The target is a 3D domain-containing protein from Chloroflexota, and the binder is an antibody Fv, written as VH and VL. Both are numbered sequentially along each chain shown.

Target: MQDPVNEVLSYGTRLVYRTVDTPDGPREYWRKLRMYATSYHPAALGGDDVTATGARLTKGIVAINPRIVPYGTVLYVEGYGEGLAADTGGPRSTPYWIDLGYDDDNYRRWSRYVDVYLLAPPPENIPLLLP

Starting binder: VH: EVQLQQSGAELVKPGASVKLSCTASGFTFPVGILHWVKQRPEQGLEWIGRIRFSKGETKYDPKFQGKATITADTSSNTAYLQLSSLTSEDTAVYYCARSSKNGYWGQGTTLTVSS VL: DIVLTQSQKFMSTSVGDRVSVTCKASQNVDNVLAWYQQKPGQSPKALIYSASNYASGVPDRFTGSGSGTDFTLTISNVQSEDLAEYFCQQTNSLPYTFGGGTKLEIK

Here is the predicted structure of the unmutated complex.
């Protein structure tokens, strides 16, 4: 159910960067993914705001499948803004999911496929073959 | 590998106190908040309270204030539930739980209060 | 206290069927509602958080829906291992509260 197809921006041993327009100006990205987006906030977790990487859950923190999106990746989703991949936990029905983090007082529900732009620079030690 | 391991079953007399424990292991990230839940067949699940591990801050259902005391020892990754002035109404299974995205629960501790 | 009412205490169904478990809150809880499964002799297991988000590892035949006061857990293509009691829980407001539970029997 991914349309457009996930884009691999690697030629040989180098990443090829492209640009996405954002409200804060153009940003370079090294990978574009089509992912099913949901959202969450501390109240939905019984008040627990400690993420899988030890970060505090606030708007701008996202949960991802770390086999697909490395921890530490900065990404962009239109309508959400910039996110930092700093949490995990999601469905087994698709590996291409993202859970958009919020504070309790700015929570917005998401339940749709979105384009996710993995912004440059990529985190260290990314896999040569992306799943 | 992620596990909340609870202490064993207890048989105690009315009027006594008991302290139940819950030890977290296998988590790759710090425990944020741990909850205690009471289960009886006719009453279902009842939330007792929660503790924030790093600060020891607690919140309780008012129905359990004075009955329950929740504490934690961060050095051993263990939370405790102390129940005082026991009566037959305290006979139940008690669970600890972490309400992260995965919702981890301990195996439960059966408490029987009998004269 | 927010009271969560699961009006059906018992439900009976067959493998392959679709069944819906309801939960009604006495006041608005937005979408801050979770669903738990408790199989006989086991501790509860999370199925759904935020009304419709899957907990990790949950089969997609479990679907949560609703917001505000009216919520539904739907199990499509029921399997024999779905024999369990199902509880809703709200964590929108302290004290946190659970629904009374719905026991699902499989014929």
């Amino acid at each position: 159910m991914q349309d457009p197809v996930n884009e691999v921006l690697s030629y040989g041993t180098r990443l090829v960067y492209r640009t996405v327009d954002t409200p804060d100006g153009p940003r370079e990205y090294w990978r574009k993914l089509r992912m099913y987006a949901t959202s969450y906030h501390p109240a939905a977790l019984g008040g627990d705001d400690v993420t899988a990487t030890g970060a505090r859950l606030t708007k701008g923190i996202v949960a991802i499948n770390p086999r697909i999106v490395p921890y530490g990746t900065v990404l962009y989703v239109e309508g959400y803004g910039e996110g930092l991949a700093a949490d995990t936990g999601g469905p087994r029905s698709t590996p291409y999911w993202i859970d958009l983090g919020y504070d309790d007082d700015n929570y917005r529900r998401w339940s749709r496929y979105v384009d996710v732009y993995l912004l440059a620079p990529p985190p260290e030690n990314i896999p040569l073959l992306l799943p | 590998e992620v596990q909340l391991q609870q202490s064993g079953a207890e048989l105690v007399k009315p009027g006594a106190s008991v302290k139940l424990s819950c030890t977290a292991s296998g988590f790759t990230f710090p425990v944020g908040i741990l909850h205690w839940v009471k289960q009886r067949p006719e009453q279902g699940l009842e939330w007792i309270g929660r503790i924030r591990f790093s600060k020891g801050e607690t919140k309780y259902d008012p129905k359990f204030q004075g009955k329950a005391t929740i504490t934690a020892d961060t050095s051993s990754n263990t939370a405790y539930l102390q129940l005082s002035s026991l009566t037959s109404e305290d006979t139940a299974v008690y669970y600890c739980a972490r309400s992260s995205k995965n919702g981890y629960w301990g195996q439960g501790t059966t408490l029987t209060v009998s004269s | 206290d927010i009271v969560l009412t699961q009006s059906q205490k018992f439900m009976s169904t067959s493998v392959g069927d679709r069944v819906s478990v309801t939960c009604k809150a006495s006041q608005n809880v937005d979408n801050v509602l979770a669903w738990y499964q408790q199989k006989p002799g086991q501790s509860p297991k999370a199925l759904i958080y935020s009304a419709s988000n899957y907990a990790s590892g949950v089969p997609d035949r479990f679907t949560g829906s609703g917001s505000g006061t009216d919520f539904t857990l739907t199990i499509s293509n029921v399997q024999s291992e779905d024999l369990a009691e199902y509880f809703c829980q709200q964590t929108n407001s302290l004290p946190y509260t659970f629904g009374g539970g719905t026991k699902l029997e499989i014929k």

Structures and outcomes alike are computed here, not measured: every contact, and every ranking of one candidate against another, is a model's prediction.

The site centers on a glycine-rich target loop, Gly46 to Arg56, with two acidic residues, Asp48 and Asp49. Beside it lie a strand (Thr38 to Tyr40), a short helix (Ala43 to Leu45), a second loop (Asp87 to Arg92), and Tyr107 and Arg109. In the starting model, VH covers the glycine-rich loop, with Arg98 paired to target Asp48. VL mainly covers the helix, strand and second loop.

## Candidate 1: VH 29, 33, 101 and VL 52

We substitute VH p.Phe29His/p.Ile33Ala/p.Lys101Arg and VL p.Ser52Ile. In CDR-H1, Phe29 lies on target Thr51 and Ala52, and Ile33 on Gly47 and Asp48. In CDR-H3, Lys101 forms a salt bridge with Asp99. In CDR-L2, Ser52 hydrogen-bonds to Arg109.

The candidate ranks better than the start and becomes the parent. His29 now hydrogen-bonds to the backbone of Ala52, Ala33 keeps contact with Gly47, Arg101 pairs with Asp87, and Ile52 rests on Pro91. The greasy Ile52 probably suits proline better than serine does, but the whole pose shifts, so credit stays shared.

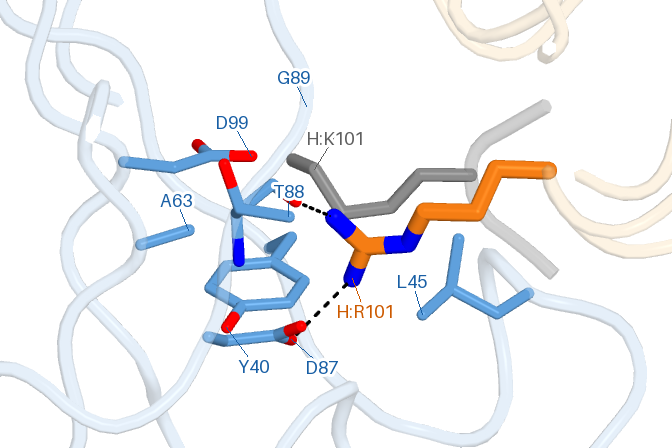
VH p.Lys101Arg, old side chain gray and new one orange, with target residues including Asp87, Thr88 and Asp99 in blue. Dashes in these pictures mark polar contacts in a single prediction; the text follows the consensus of the predictions, so the two can differ.

## Candidate 2: VH 30, 52, 98 and VL 54

Next come VH p.Pro30Phe/p.Arg52Gln/p.Arg98Glu and VL p.Tyr54Asn. In the parent, Pro30 only grazes target Val50, Arg52 reaches Gly47 and Asp104, and Arg98 pairs with Asp48. Tyr54, in CDR-L2, lies across Gly90, Pro91 and Arg92.

This ranks far worse, and the parent stays. Glu98 now places a negative charge near Asp48, a likely source of repulsion. Gln52 keeps only a hydrogen bond to the backbone of Gly47, and Asn54 loses the tyrosine's packing. The four changes can't be separated.

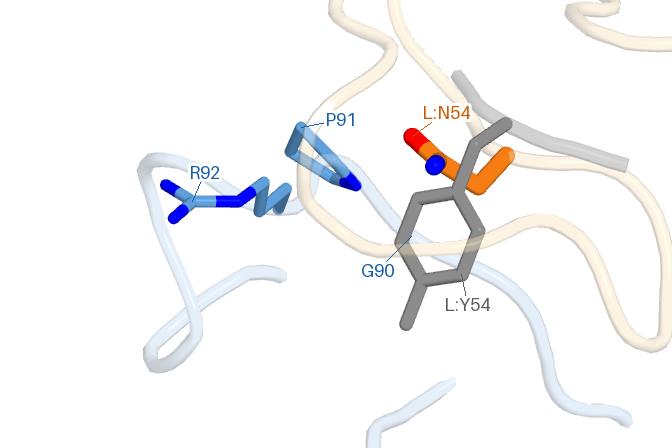
VL p.Tyr54Asn beside target Gly90, Pro91 and Arg92.

## Candidate 3: VL 32 and 91

Two VL substitutions follow: p.Val32Phe in CDR-L1 and p.Thr91Phe in CDR-L3. Val32 touches target Ala44, and Thr91 hydrogen-bonds to that residue's backbone.

The pair ranks better, and both changes carry forward in the new parent. Phe32 spreads over Tyr40, His41, Ala44 and Tyr107, while Phe91 covers Ala44 and Gly46. Larger aromatic surfaces plausibly suit this patch, though neither substitution is tested alone.

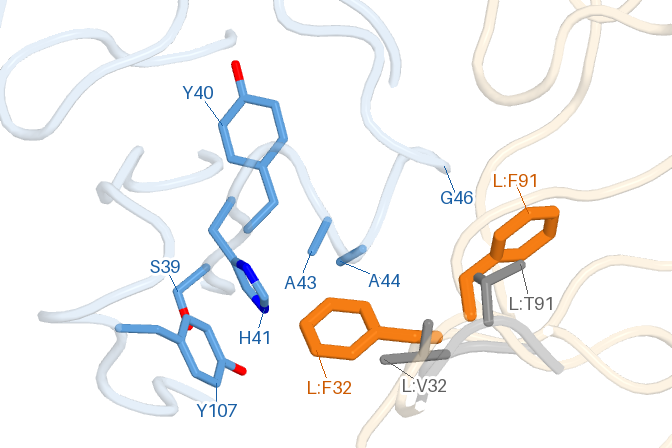
VL p.Val32Phe/p.Thr91Phe with target residues including Tyr40, His41, Ala44, Gly46 and Tyr107.

## Candidate 4: VH 33, 35, 50 and 54

Here we have VH p.Ala33Thr/p.His35Asn/p.Arg50Ala/p.Ser54Ala. Ala33 sits against target Gly47 and Asp48, and His35 packs on Gly46 and hydrogen-bonds to its backbone. In CDR-H2, Arg50 and Ser54 have only marginal contact.

The result ranks far worse than the parent, which is kept. Thr33 gains a hydrogen bond to the backbone of Gly47 but loses contact with Asp48. Asn35 keeps its hydrogen bond without the packing, perhaps because it is smaller than histidine. Ala50 and Ala54 touch nothing steadily.

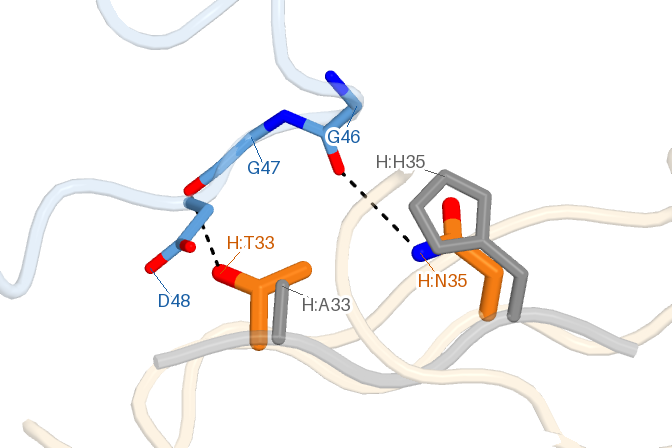
VH p.Ala33Thr/p.His35Asn near target Gly46, Gly47 and Asp48.

## Candidate 5: VH 52 and VL 32, 52, 92

The set is VH p.Arg52Asn with VL p.Phe32Tyr/p.Ile52Leu/p.Asn92Tyr. Arg52 packs on target Gly47 and hydrogen-bonds to its backbone; Phe32 covers its aromatic patch; Ile52 rests on Pro91; Asn92 has no steady contact.

It ranks worse, so the parent holds. Tyr32 adds hydrogen bonds to Tyr107 and the backbone of Ser39, but no longer packs on Tyr40 or His41. Asn52 keeps the hydrogen bond alone, Leu52 still meets Pro91, and Tyr92 finds no partner. The contacts don't settle which change costs most.

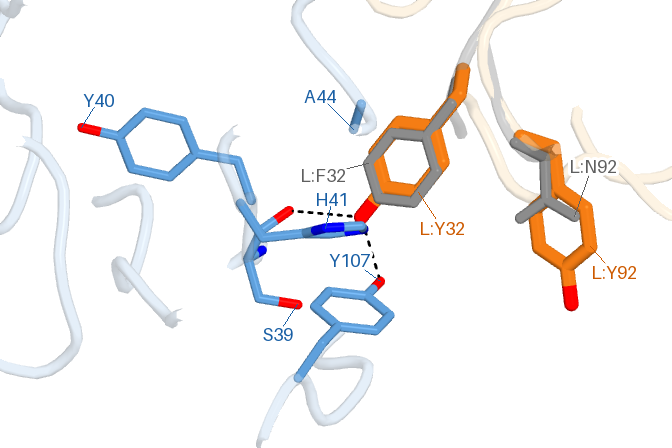
VL p.Phe32Tyr/p.Asn92Tyr with target residues including Ser39, Tyr40, His41 and Tyr107.

## Candidate 6: VH 101 and VL 52, 91, 92

We try VH p.Arg101Lys with VL p.Ile52Thr/p.Phe91Leu/p.Asn92Tyr. Arg101 pairs with target Asp87 and also holds Thr88; Ile52 sits on Pro91, Phe91 on Ala44 and Gly46, and Asn92 on nothing.

It ranks level with the parent, which stays. Lys101 retains the salt bridge to Asp87, as its matching positive charge would allow. Leu91 keeps Ala44 but leaves Gly46, Thr52 barely reaches Pro91, and Tyr92 remains idle.

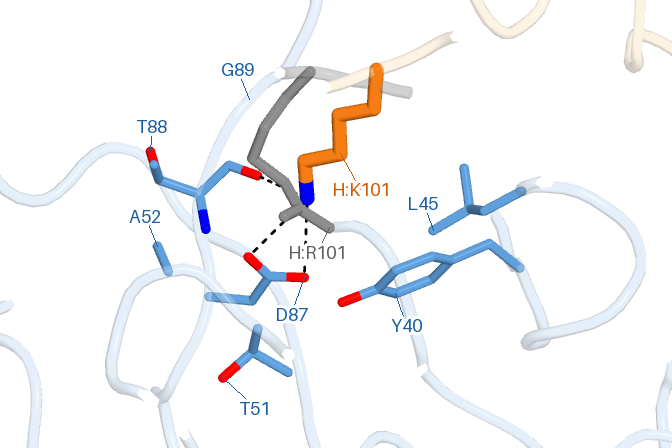
VH p.Arg101Lys with target residues including Leu45, Asp87 and Thr88.

## Candidate 7: VH 32, 101 and VL 30, 32

Now VH p.Gly32Val/p.Arg101Gly joins VL p.Asp30Glu/p.Phe32Leu. Gly32 hydrogen-bonds through its own backbone to target Asp48, Arg101 pairs with Asp87, Asp30 grazes Tyr107 and Arg109, and Phe32 fills its patch.

The candidate ranks far worse; the parent is unchanged. The model no longer places the binder reliably, so there are no new contacts to interpret. Losing the charge at VH 101 and the aromatic ring at VL 32 may both contribute.

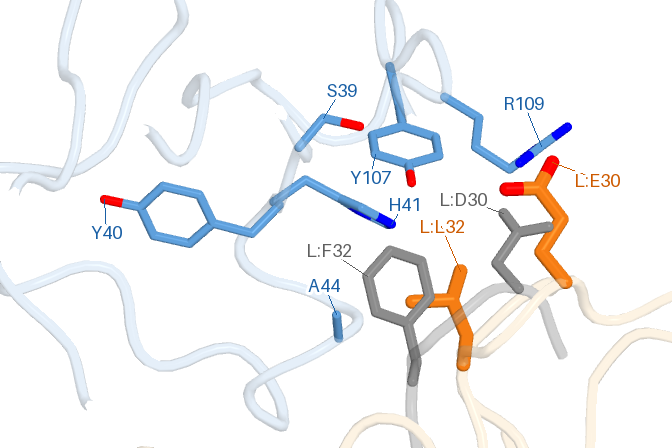
VL p.Phe32Leu/p.Asp30Glu with target residues including Tyr40, Ala44, Tyr107 and Arg109.

## Candidate 8: VH 98 and VL 53

Two substitutions: VH p.Arg98Leu and VL p.Asn53Val. Arg98 forms the salt bridge with target Asp48, and Asn53, in CDR-L2, packs on Gly90.

This too ranks far worse, leaving the parent in place. Again the predicted placement is unreliable. Leucine cannot pair with Asp48, which is a plausible cause, but Val53 may share the blame.

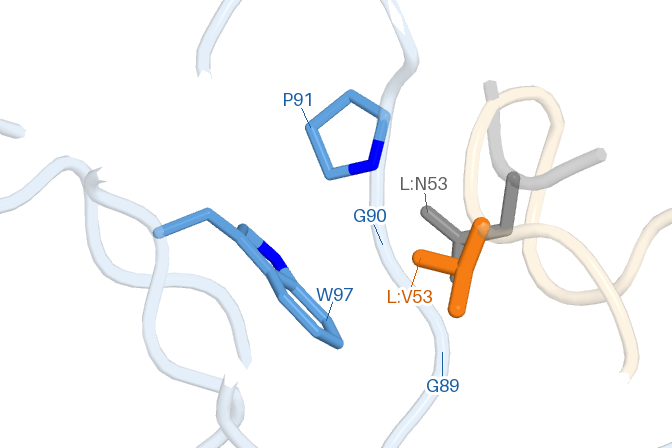
VL p.Asn53Val near target residues including Gly89, Gly90 and Pro91.

## Candidate 9: VH 32 and VL 32, 52, 54

The group is VH p.Gly32Arg with VL p.Phe32Leu/p.Ile52Leu/p.Tyr54Asp. Gly32 offers its backbone to target Asp48, Phe32 covers four residues, Ile52 meets Pro91, and Tyr54 packs on Pro91 and Arg92.

It ranks far worse, and we keep the parent. Arg32 gains a salt bridge with Asp49 but lies near the like-charged Arg56. Asp54 pairs with Arg92, Leu52 stays on Pro91, and Leu32 reaches only Ala44. New salt bridges evidently don't rescue this set; the smaller, non-aromatic Leu32 may be part of the reason.

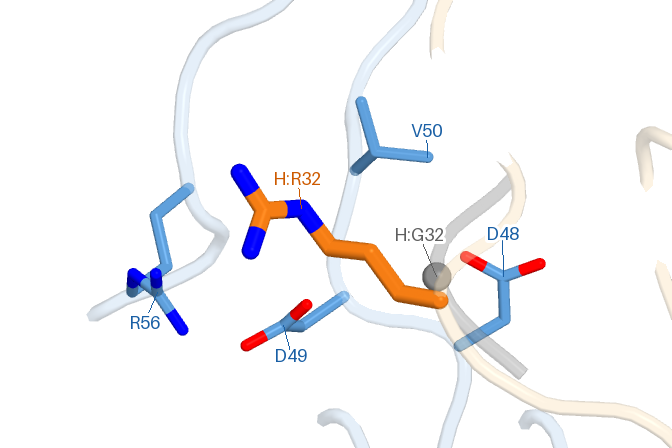
VH p.Gly32Arg among target Asp48, Asp49, Val50 and Arg56.

## Candidate 10: VH 29 and VL 32

We pair VH p.His29Asn with VL p.Phe32His. His29 hydrogen-bonds to the backbones of target Ala52 and Gly54, while Phe32 packs on Tyr40, His41, Ala44 and Tyr107.

The ranking is essentially unchanged, so the parent remains. Asn29 hydrogen-bonds to the backbones of Thr51 and Ala52, one polar side chain standing in for another. His32 keeps only Ala44. The salt bridge from Arg98 to Asp48 also disappears from the model, and the contacts don't explain why the ranking holds.

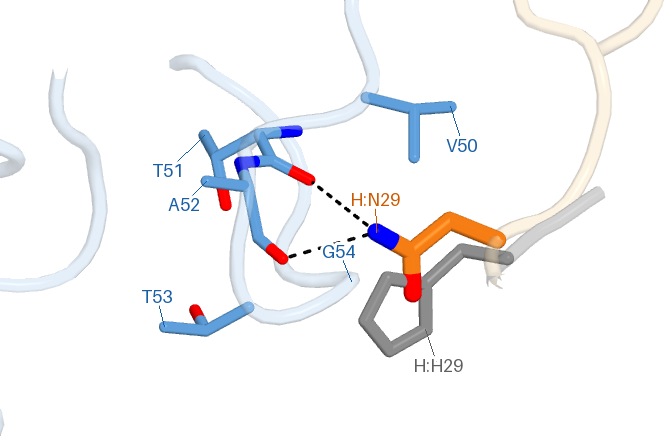
VH p.His29Asn along the target loop from Val50 to Gly54.

## Candidate 11: VH 101 and VL 49

Next are VH p.Arg101Ala and VL p.Tyr49Leu. Arg101 pairs with target Asp87 and holds Thr88; Tyr49, a framework residue, just brushes Thr88, Gly89 and Gly90.

The pair ranks worse than the parent, which stands. Neither Ala101 nor Leu49 makes steady contact. Alanine has no charge to offer Asp87, a likely part of the loss.

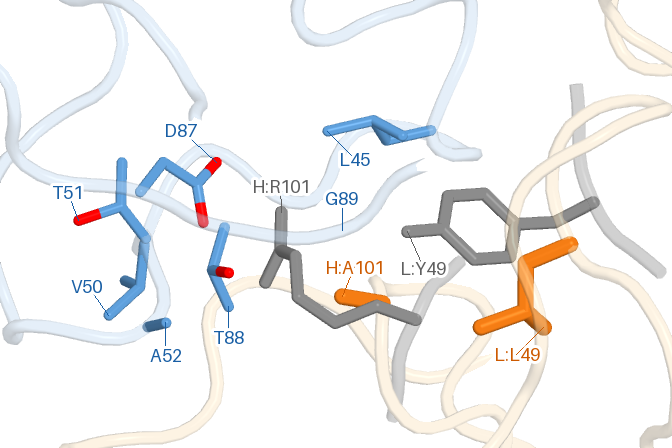
VH p.Arg101Ala and VL p.Tyr49Leu with target residues including Asp87, Thr88 and Gly89.

## Candidate 12: VH 32, 50, 101 and VL 30

This candidate carries VH p.Gly32Arg/p.Arg50Glu/p.Arg101Lys and VL p.Asp30Asn. Gly32 makes its backbone hydrogen bond to target Asp48, Arg50 grazes Gly46 and Gly47, Arg101 pairs with Asp87, and Asp30 brushes Tyr107 and Arg109.

It ranks worse; the parent persists. Arg32 again pairs with Asp49 near Arg56, Lys101 holds Asp87, and Asn30 hydrogen-bonds to Arg109. Glu50 barely meets Gly46. The gains don't account for the drop, though crowding positive charge near Arg56 may hurt.

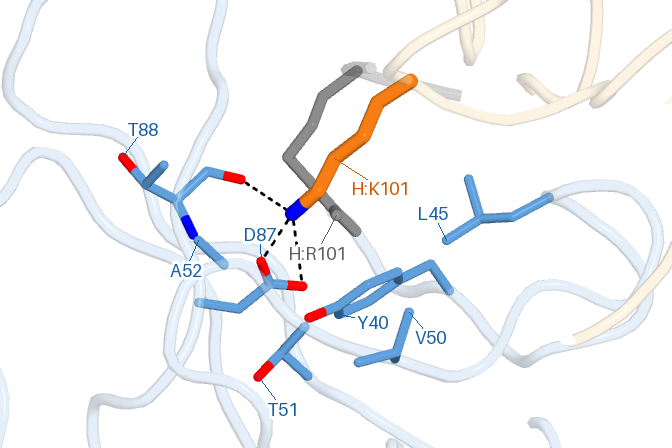
VH p.Arg101Lys with target residues including Leu45, Asp87 and Thr88.

## Candidate 13: VH 30 and 99

VH p.Pro30Val/p.Ser99Gly comes next. Pro30 barely meets target Val50, and Ser99, in CDR-H3, hydrogen-bonds to the backbone of Leu45.

It ranks about equal to the parent, which is retained. Val30 now packs on Val50, one greasy side chain against another, while Gly99 has no side chain to keep the hydrogen bond. The gain and loss may offset each other.

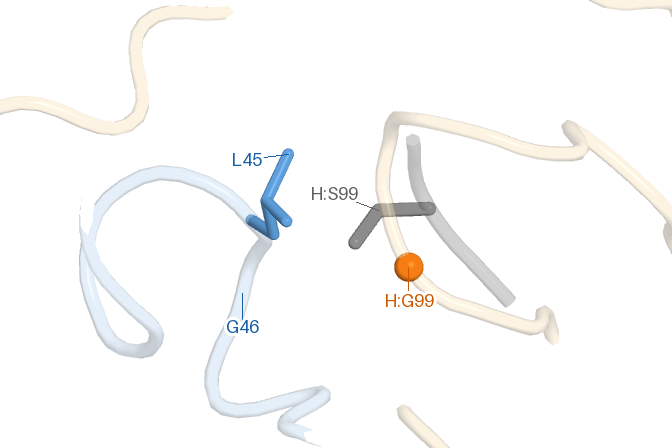
VH p.Ser99Gly near target Leu45 and Gly46.

## Candidate 14: VH 29, 33, 103 and VL 32

We substitute VH p.His29Phe/p.Ala33Ile/p.Gly103Asp and VL p.Phe32Val. Three of these restore starting residues. His29 hydrogen-bonds along the target loop, Ala33 meets Gly47 and Asp48, Gly103 touches nothing, and Phe32 covers its patch.

The candidate ranks far worse, and the parent is kept. Phe29 merely grazes the loop, Ile33 retains its neighbors, Asp103 stays idle, and Val32 packs only on Ala43. With the pose shifted as well, the loss of polar contact at 29 and aromatic surface at 32 is a reasonable but unproven explanation.

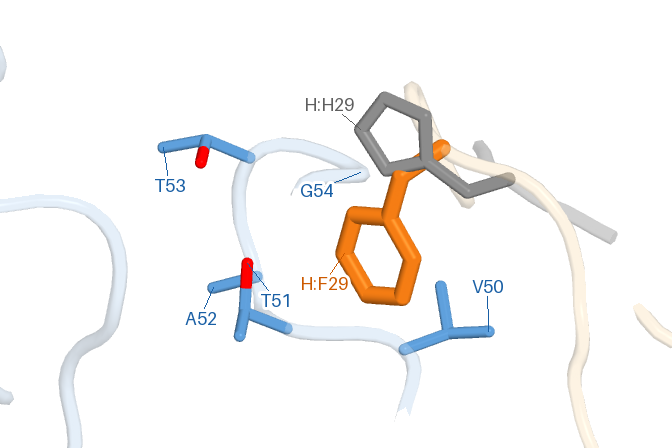
VH p.His29Phe along the target loop from Val50 to Gly54.

## What this target wants

The overall best is the parent set by candidate 3, and it ranks far better than the start. It carries VH p.Phe29His/p.Ile33Ala/p.Lys101Arg and VL p.Val32Phe/p.Ser52Ile/p.Thr91Phe.

Final binder: VH: EVQLQQSGAELVKPGASVKLSCTASGFTHPVGALHWVKQRPEQGLEWIGRIRFSKGETKYDPKFQGKATITADTSSNTAYLQLSSLTSEDTAVYYCARSSRNGYWGQGTTLTVSS VL: DIVLTQSQKFMSTSVGDRVSVTCKASQNVDNFLAWYQQKPGQSPKALIYSAINYASGVPDRFTGSGSGTDFTLTISNVQSEDLAEYFCQQFNSLPYTFGGGTKLEIK

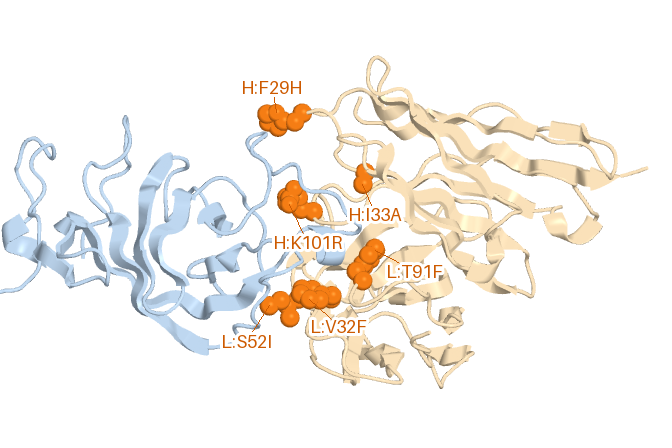
The whole final complex, target pale blue and binder pale orange, with side chains that differ from the start shown as orange spheres.

Every candidate mixes substitutions, so these lessons are what the predictions favor, not isolated effects. At VL 32, they favor an aromatic side chain over target Tyr40, His41, Ala44 and Tyr107: Phe leads, His holds level, Tyr appears in a weaker set, and Leu and Val appear only in far weaker ones or the start. At VL 91, Phe or Leu seems to serve.

Opposite the acidic residues, positive charge looks useful. VH 101 favors Arg, with Lys level once and in a weaker set once; Ala and Gly both accompany losses. At VH 98, the predictions favor keeping Arg facing Asp48 and avoiding Glu or Leu, although candidate 10 holds level without that modelled salt bridge.

Along the glycine-rich loop, VH 29 favors polar His or Asn over Phe. VH 32 is best left as Gly, since Val and Arg both accompany losses, and VH 33 as small Ala rather than Thr or Ile. On the second loop, Tyr at VL 54 and Asn at VL 53 are the safer choices, while VL 52 accepts Ile or Thr, with Leu seen only in weaker sets. VH 30 and 99 appear more forgiving, as Val and Gly there hold level together. Above all, a new contact is no guarantee: several candidates gain hydrogen bonds or salt bridges in the model and still rank worse.